# Designing a minibinder against a type-4 uracil-DNA glycosylase

The target is a type-4 uracil-DNA glycosylase from Eubacteriales.

Target sequence: MLKKLDNLYKDIALCTKCPLAADRTNPVRDNGDPEKAAAVLVGEAPGANEVKYGIPFAGEAGKKLSGYLALAGLAREDVYITNVVRCRPTSNGGRRNRTPSREIPSCGDWLNSELAIIRPKTVVTLGNISLKWICGKQYNIGNCHGKLLKAGDMAIIPMYHPAAAIYRRELDELIRAEFQKLGYYLKGNGLC

Starting binder: MTERERRLKAVLDSIEDLAEYEADLAAAQKRNPDPQSDEVMNAELRVEQEFSDLITAIREFKQ

The predicted pose of the binder on its target:
């Protein structure tokens, strides 16, 4: 497992499959231990802080995520964190964050390879983009959040993206409750 | 450019970017009556992300 992931990430670091490669400065990698992880978490794409530090969920969304994981009885090191899109989507000369679009089909194959190597029992999708990539375009986070879905042999638990709740208290409270339920699910299945 | 001037520029840039994201959201809402449409939900996420970036820039400027 770990050698295959190391080789995969070497290939990802040299990827030129989409235009975002031209602005790639710091590959995002520090994902956690896939052999010990209670679940694999899949986000949308790295932001400015993630590319600055080379780690997933390094900014305000990451602080929210750490708080939600604590409600599940998990520390950050208890999960493996990755994204659908690996390079920061930008516009306006690299200043503005952008929703990934054309990058998803090109970059999502890396995620498919990553998941095929890890073979996680449980995947938590964070936001619409990872939900739709893993489960299908017909799914919407507004209808599926907190539910238990399946993709092949993987259990999929969709969650709102942590960034969506930075300044939306009612959504933050909903996500907190759903991560508490995730904690019960993982314990009940012997995953943490 | 001094460190303080750099931090002020970051605040001013973030204010401009937030205004553009808010305009994008308004346009998406006009095109999409369903608040759960992909376009509206994606635009909302960008507003939240940029509002967080603005607060961070203000915090750093005040140091």

None of these binders has been made or tested; all structures and binding effects are predictions.

## Step 1

Q: In the binder's second helix, N42 rests on target T99, and L45 on target H161, A163 and A164. What does N42M + L45Y, written here as N42->M + L45->Y, do?

A: It performs about like the starting baseline in silico and is not kept. The binder shifts: M42 takes over L45's patch, and Y45 meets target A163, I166 and Y167. Contacts lost with target N140 and K132 may offset gains around target R95.

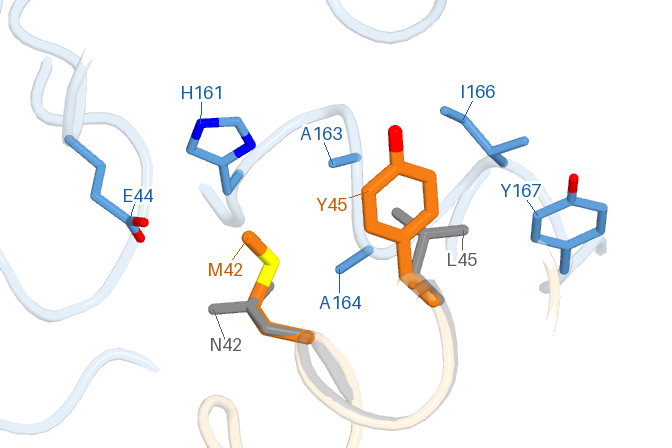
N42->M + L45->Y near target H161, A163 and Y167, with the old binder overlaid on the new pose (old side chains gray, new orange, target blue). In every panel, a dashed line is a polar contact in that particular model; the description keeps to bonds found in a majority of the models.

## Step 2

Q: Binder I55, also in helix 2, only grazes target Y167, while N42 rests on target T99. How does N42->T + I55->W fare?

A: A weaker binder is expected. No reliable binding arrangement emerges, so contacts cannot explain why.

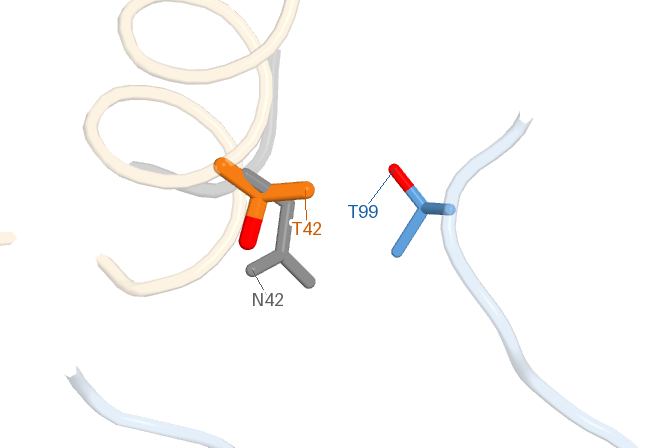
N42->T beside target T99.

## Step 3

Q: In helix 2, binder R46 forms a salt bridge with target E44, lies against target R98 and T99, and hydrogen-bonds to the latter. Binder R59 pairs with target E60. What about R46->D + R59->Q?

A: The pair underperforms in silico. D46 keeps the loop contacts, but both salt bridges vanish. Removing positive charges that face target glutamates is a plausible cause.

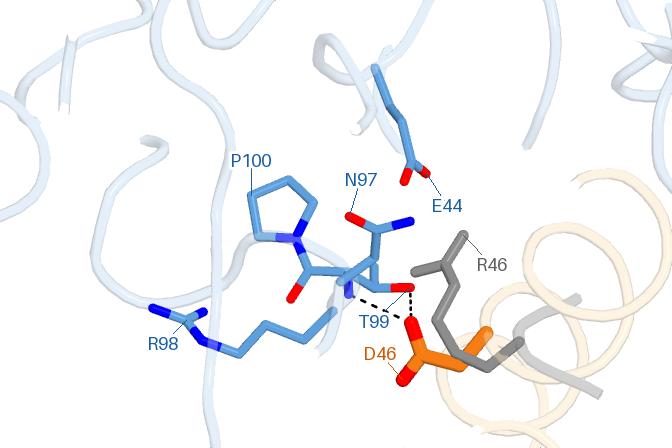
R46->D near target E44, R98 and T99.

## Step 4

Q: Binder D17, in helix 1, pairs with target R95 and touches target R96; binder Q49, in helix 2, lies against target N97. What follows from D17->E + Q49->E?

A: Predicted binding is essentially unchanged, and the baseline stays. The longer E17 bridges both arginines, and E49 meets target A163. Losing binder D53's hydrogen bond to target N97 may cancel any benefit.

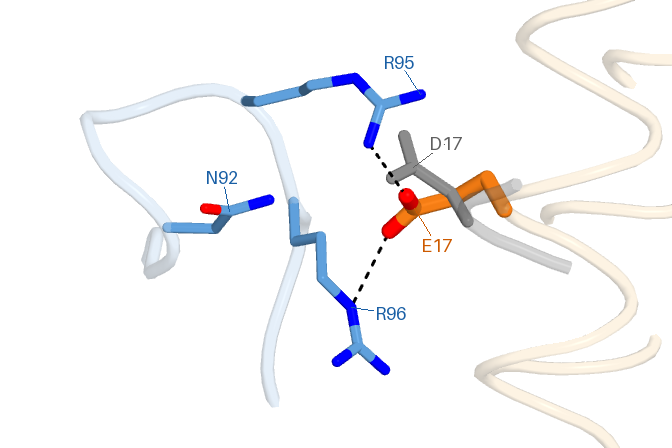
D17->E beside target R95 and R96.

## Step 5

Q: Binder S52, in helix 2, sits against target E60 and I166. What is the effect of S52->I?

A: This variant is expected to be a weaker binder. I52 adds contact with target A163, while binder Q49 leaves target N97. A bulky, branched side chain may fit poorly here.

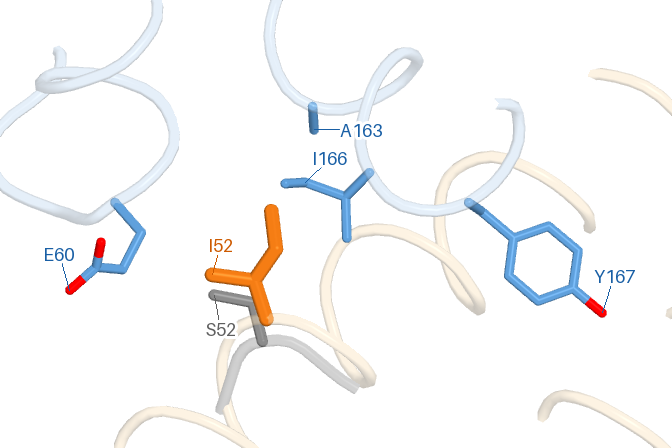
S52->I among target E60, A163 and I166.

## Step 6

Q: Binder E48, in helix 2, touches target A164 and hydrogen-bonds to the backbone of target Y167. How does E48->Y compare?

A: It outperforms the baseline by a wide margin in silico and replaces it. Y48 spreads across target A163, A164, Y167 and R168, and binder E22 and F51 gain contacts nearby. An aromatic ring probably covers this largely nonpolar patch better than a carboxylate, outweighing binder E44's lost salt bridge to target R168.

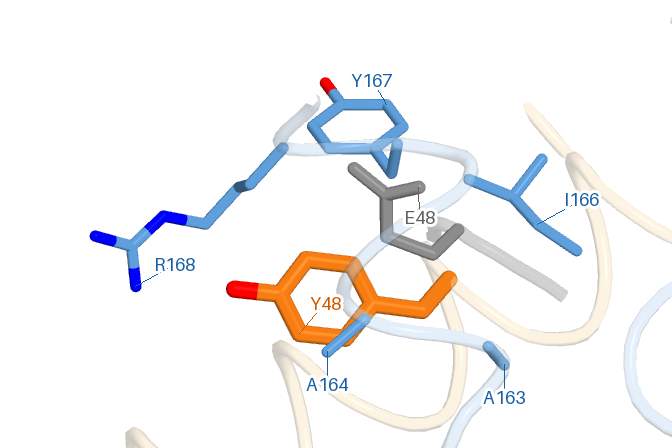
E48->Y against target A163, A164, Y167 and R168.

## Step 7

Q: Binder D38, early in helix 2, pairs with target K132. Binder R59 pairs with target E60, close to the positive target K63. What happens with D38->E + R59->D?

A: In silico, it underperforms. E38 touches target K132 without a salt bridge, D59 has no stable partner, and binder Y48 loses part of its patch. The broken charge pairs may be responsible, though neither mutation is isolated.

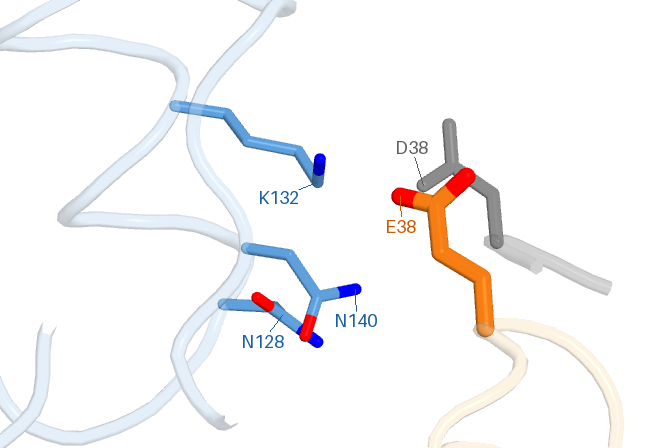
D38->E near target K132.

## Step 8

Q: Binder E20, in helix 1, both lies along and pairs with target R96; binder L45 now rests on target H161. What does E20->D + L45->V do?

A: The prediction is for a weaker binder. D20 keeps the salt bridge but loses the packing, and V45 leaves target H161, merely brushing target E44. The shorter side chains probably lack reach.

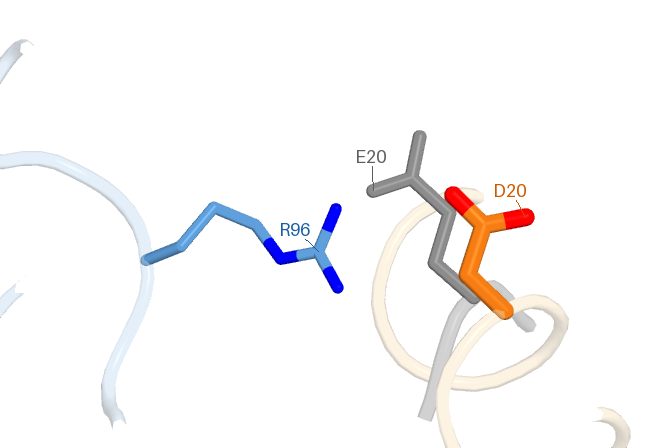
E20->D beside target R96.

## Step 9

Q: Q36, in the binder's loop, touches target N140, bonds to it through the backbone, and hydrogen-bonds to target N143. Binder S52 now only skims target E60, A163 and I166. How does Q36->L + S52->A fare?

A: It is expected to be a stronger binder and becomes the baseline. L36 retains just the backbone bond, and A52 makes only light contact, so contacts do not explain the gain. Alanine may help by favoring the helix while staying small.

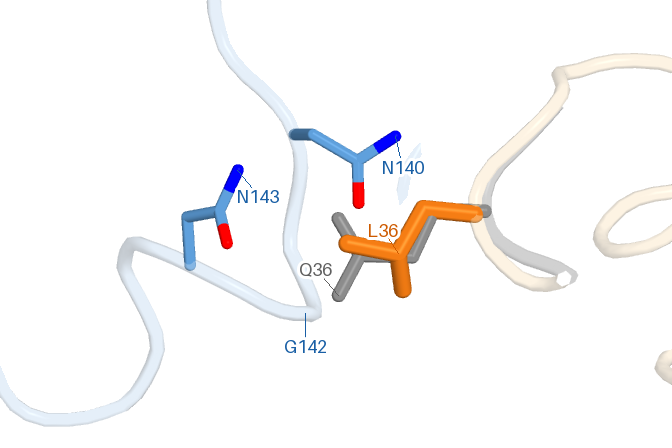
Q36->L near target N140, G142 and N143.

## Step 10

Q: Binder D38 pairs with target K132, and binder R46 engages target E44, R98 and T99. What comes of D38->S + R46->N?

A: It underperforms severely in silico, and the binder cannot be placed with confidence. Removing both charge pairs is a possible reason.

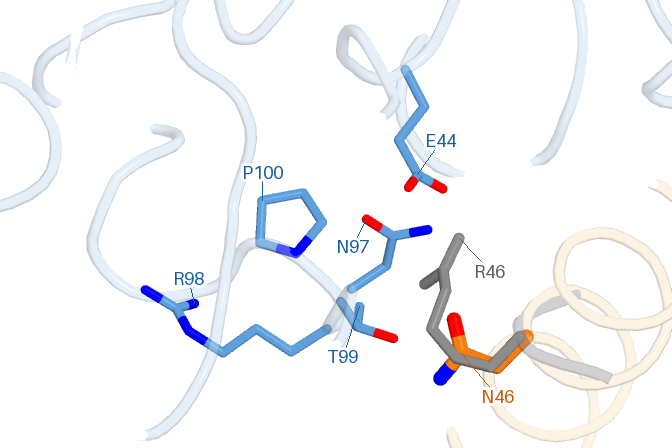
R46->N near target E44, R98 and T99, with the variant overlaid on the earlier design's pose.

## Step 11

Q: Binder L36 bonds through its backbone to target N140, and R46 still spans target E44, R98 and T99. What about L36->Y + R46->A?

A: A much weaker binder is expected. Y36 lies on target N140 and G142 without the backbone bond, and A46 scarcely reaches target T99. Every replacement of R46 has accompanied a predicted decline, which suggests the arginine matters, although it never changes alone.

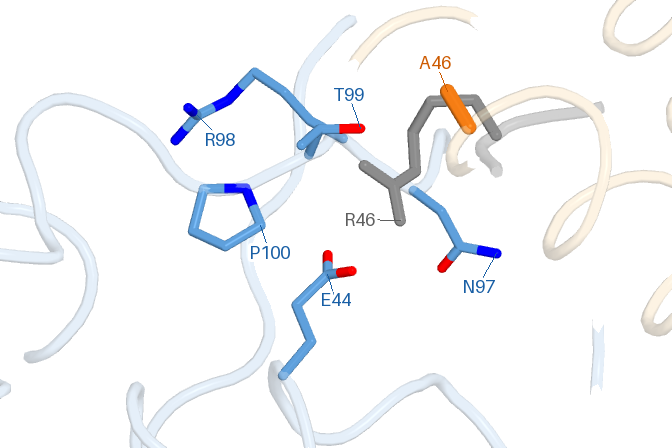
R46->A near target E44, R98 and T99.

## Step 12

Q: Binder T56, in helix 2, brushes target N49 and E60. What does T56->N do?

A: In silico it is level with the baseline, which stays. N56 hydrogen-bonds to target N49, perhaps only replacing a bond to water.

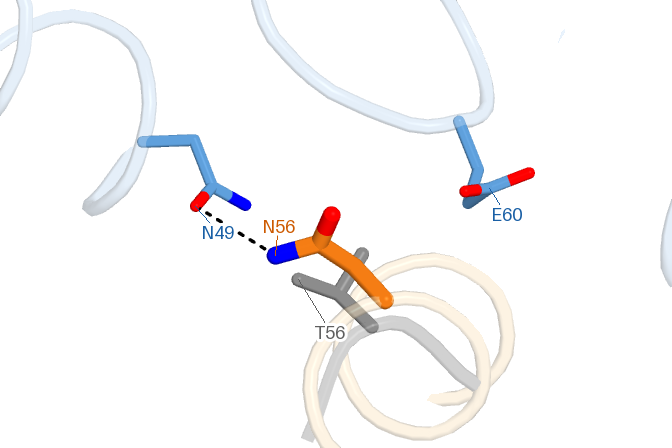
T56->N near target N49 and E60.

## Step 13

Q: Binder Y21, in helix 1, lies on target R96 and hydrogen-bonds to the backbone of target N97. Binder R59 pairs with target E60, near target K63. How does Y21->D + R59->K compare?

A: The pair outperforms the baseline in silico and is carried forward. D21 forms a salt bridge with target R96, binder D13 engages target R95, and K59 preserves the pairing with target E60. Extra negative charge plausibly suits this arginine-rich loop, but the lysine may also contribute.

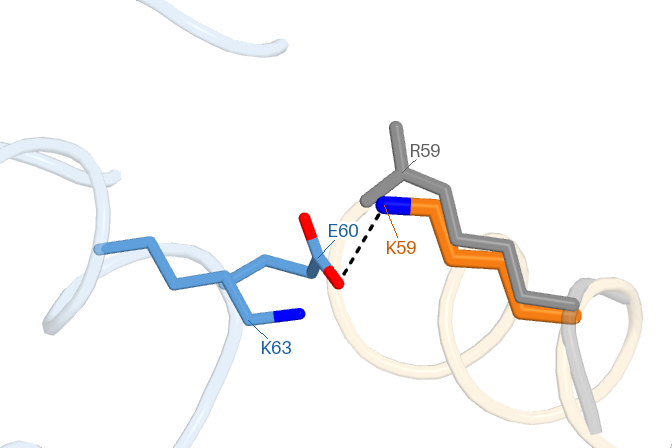
R59->K near target E60 and K63.

## Step 14

Q: Binder T56 still makes only light contact with target N49 and E60. What follows from T56->I?

A: No real change in binding is predicted, so threonine stays. I56 settles against target G59 and E60. With polar and nonpolar replacements both neutral, this position seems peripheral.

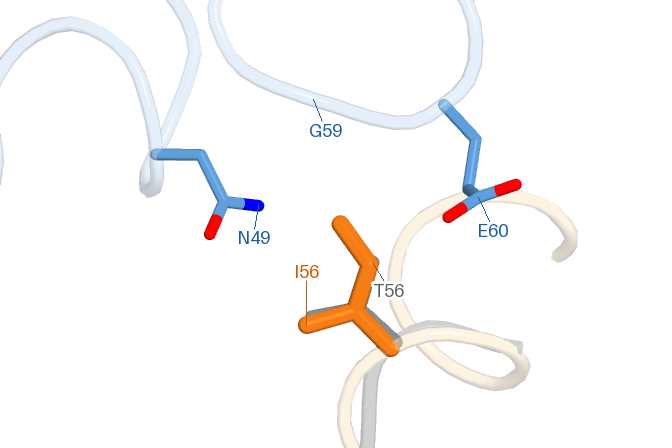
T56->I near target N49, G59 and E60.

## Step 15

Q: Binder D21 pairs with target R96, and binder Y48 covers target A163, A164, Y167 and R168. What is the effect of D21->L + Y48->N?

A: This design underperforms in silico. L21 touches target R96 without a charge to pair with it, and N48 only hydrogen-bonds to the backbone of target A164. Binder E22 and V47 lose target Y167, and binder F51 loses target I166. Losing the ring probably matters, given step 6, though the lost charge may too.

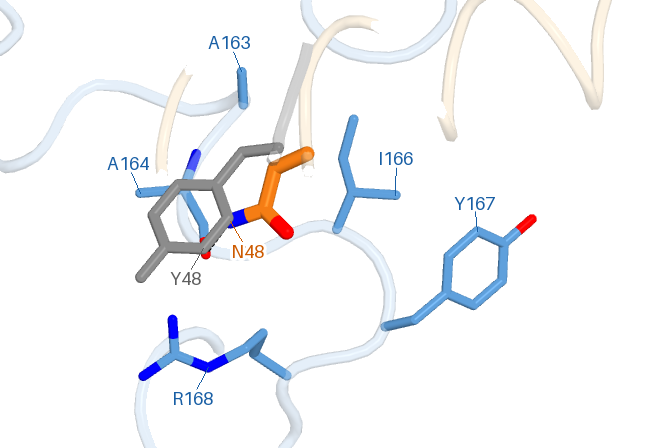
Y48->N near target A163, A164, Y167 and R168.

## The final design

The best design comes from step 13 and carries Y21->D + Q36->L + E48->Y + S52->A + R59->K. It far outperforms the start in silico, with a confidently modelled interface.

Final binder: MTERERRLKAVLDSIEDLAEDEADLAAAQKRNPDPLSDEVMNAELRVYQEFADLITAIKEFKQ

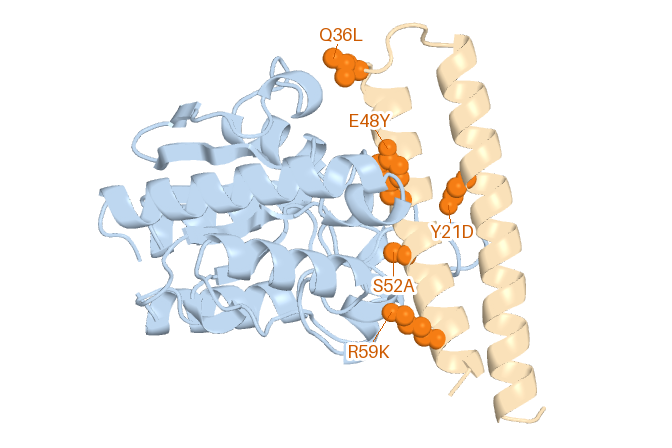
The final complex, with the target pale blue, the binder pale orange and the changed side chains as orange spheres.

## What the target wants

The predictions most clearly favor an aromatic ring at binder position 48, covering target A163, A164, Y167 and R168, with binder V47 and F51 alongside. They also favor acidic residues on helix 1, where binder D13, E16 and D17 meet target R95, and binder E20, D21 and D24 meet target R96.

Paired mutations suggest keeping binder R46 against target E44 and the loop around target T99, binder D38 against target K132, and a positive charge at binder position 59 facing target E60. Binder L36 keeps a backbone bond to target N140, and binder position 56 tolerates both replacements tried.

The modelled outcomes argue against breaking those charge pairs, shortening binder E20 and L45 together, or putting a bulky side chain at binder position 52, where a small one seems to suit.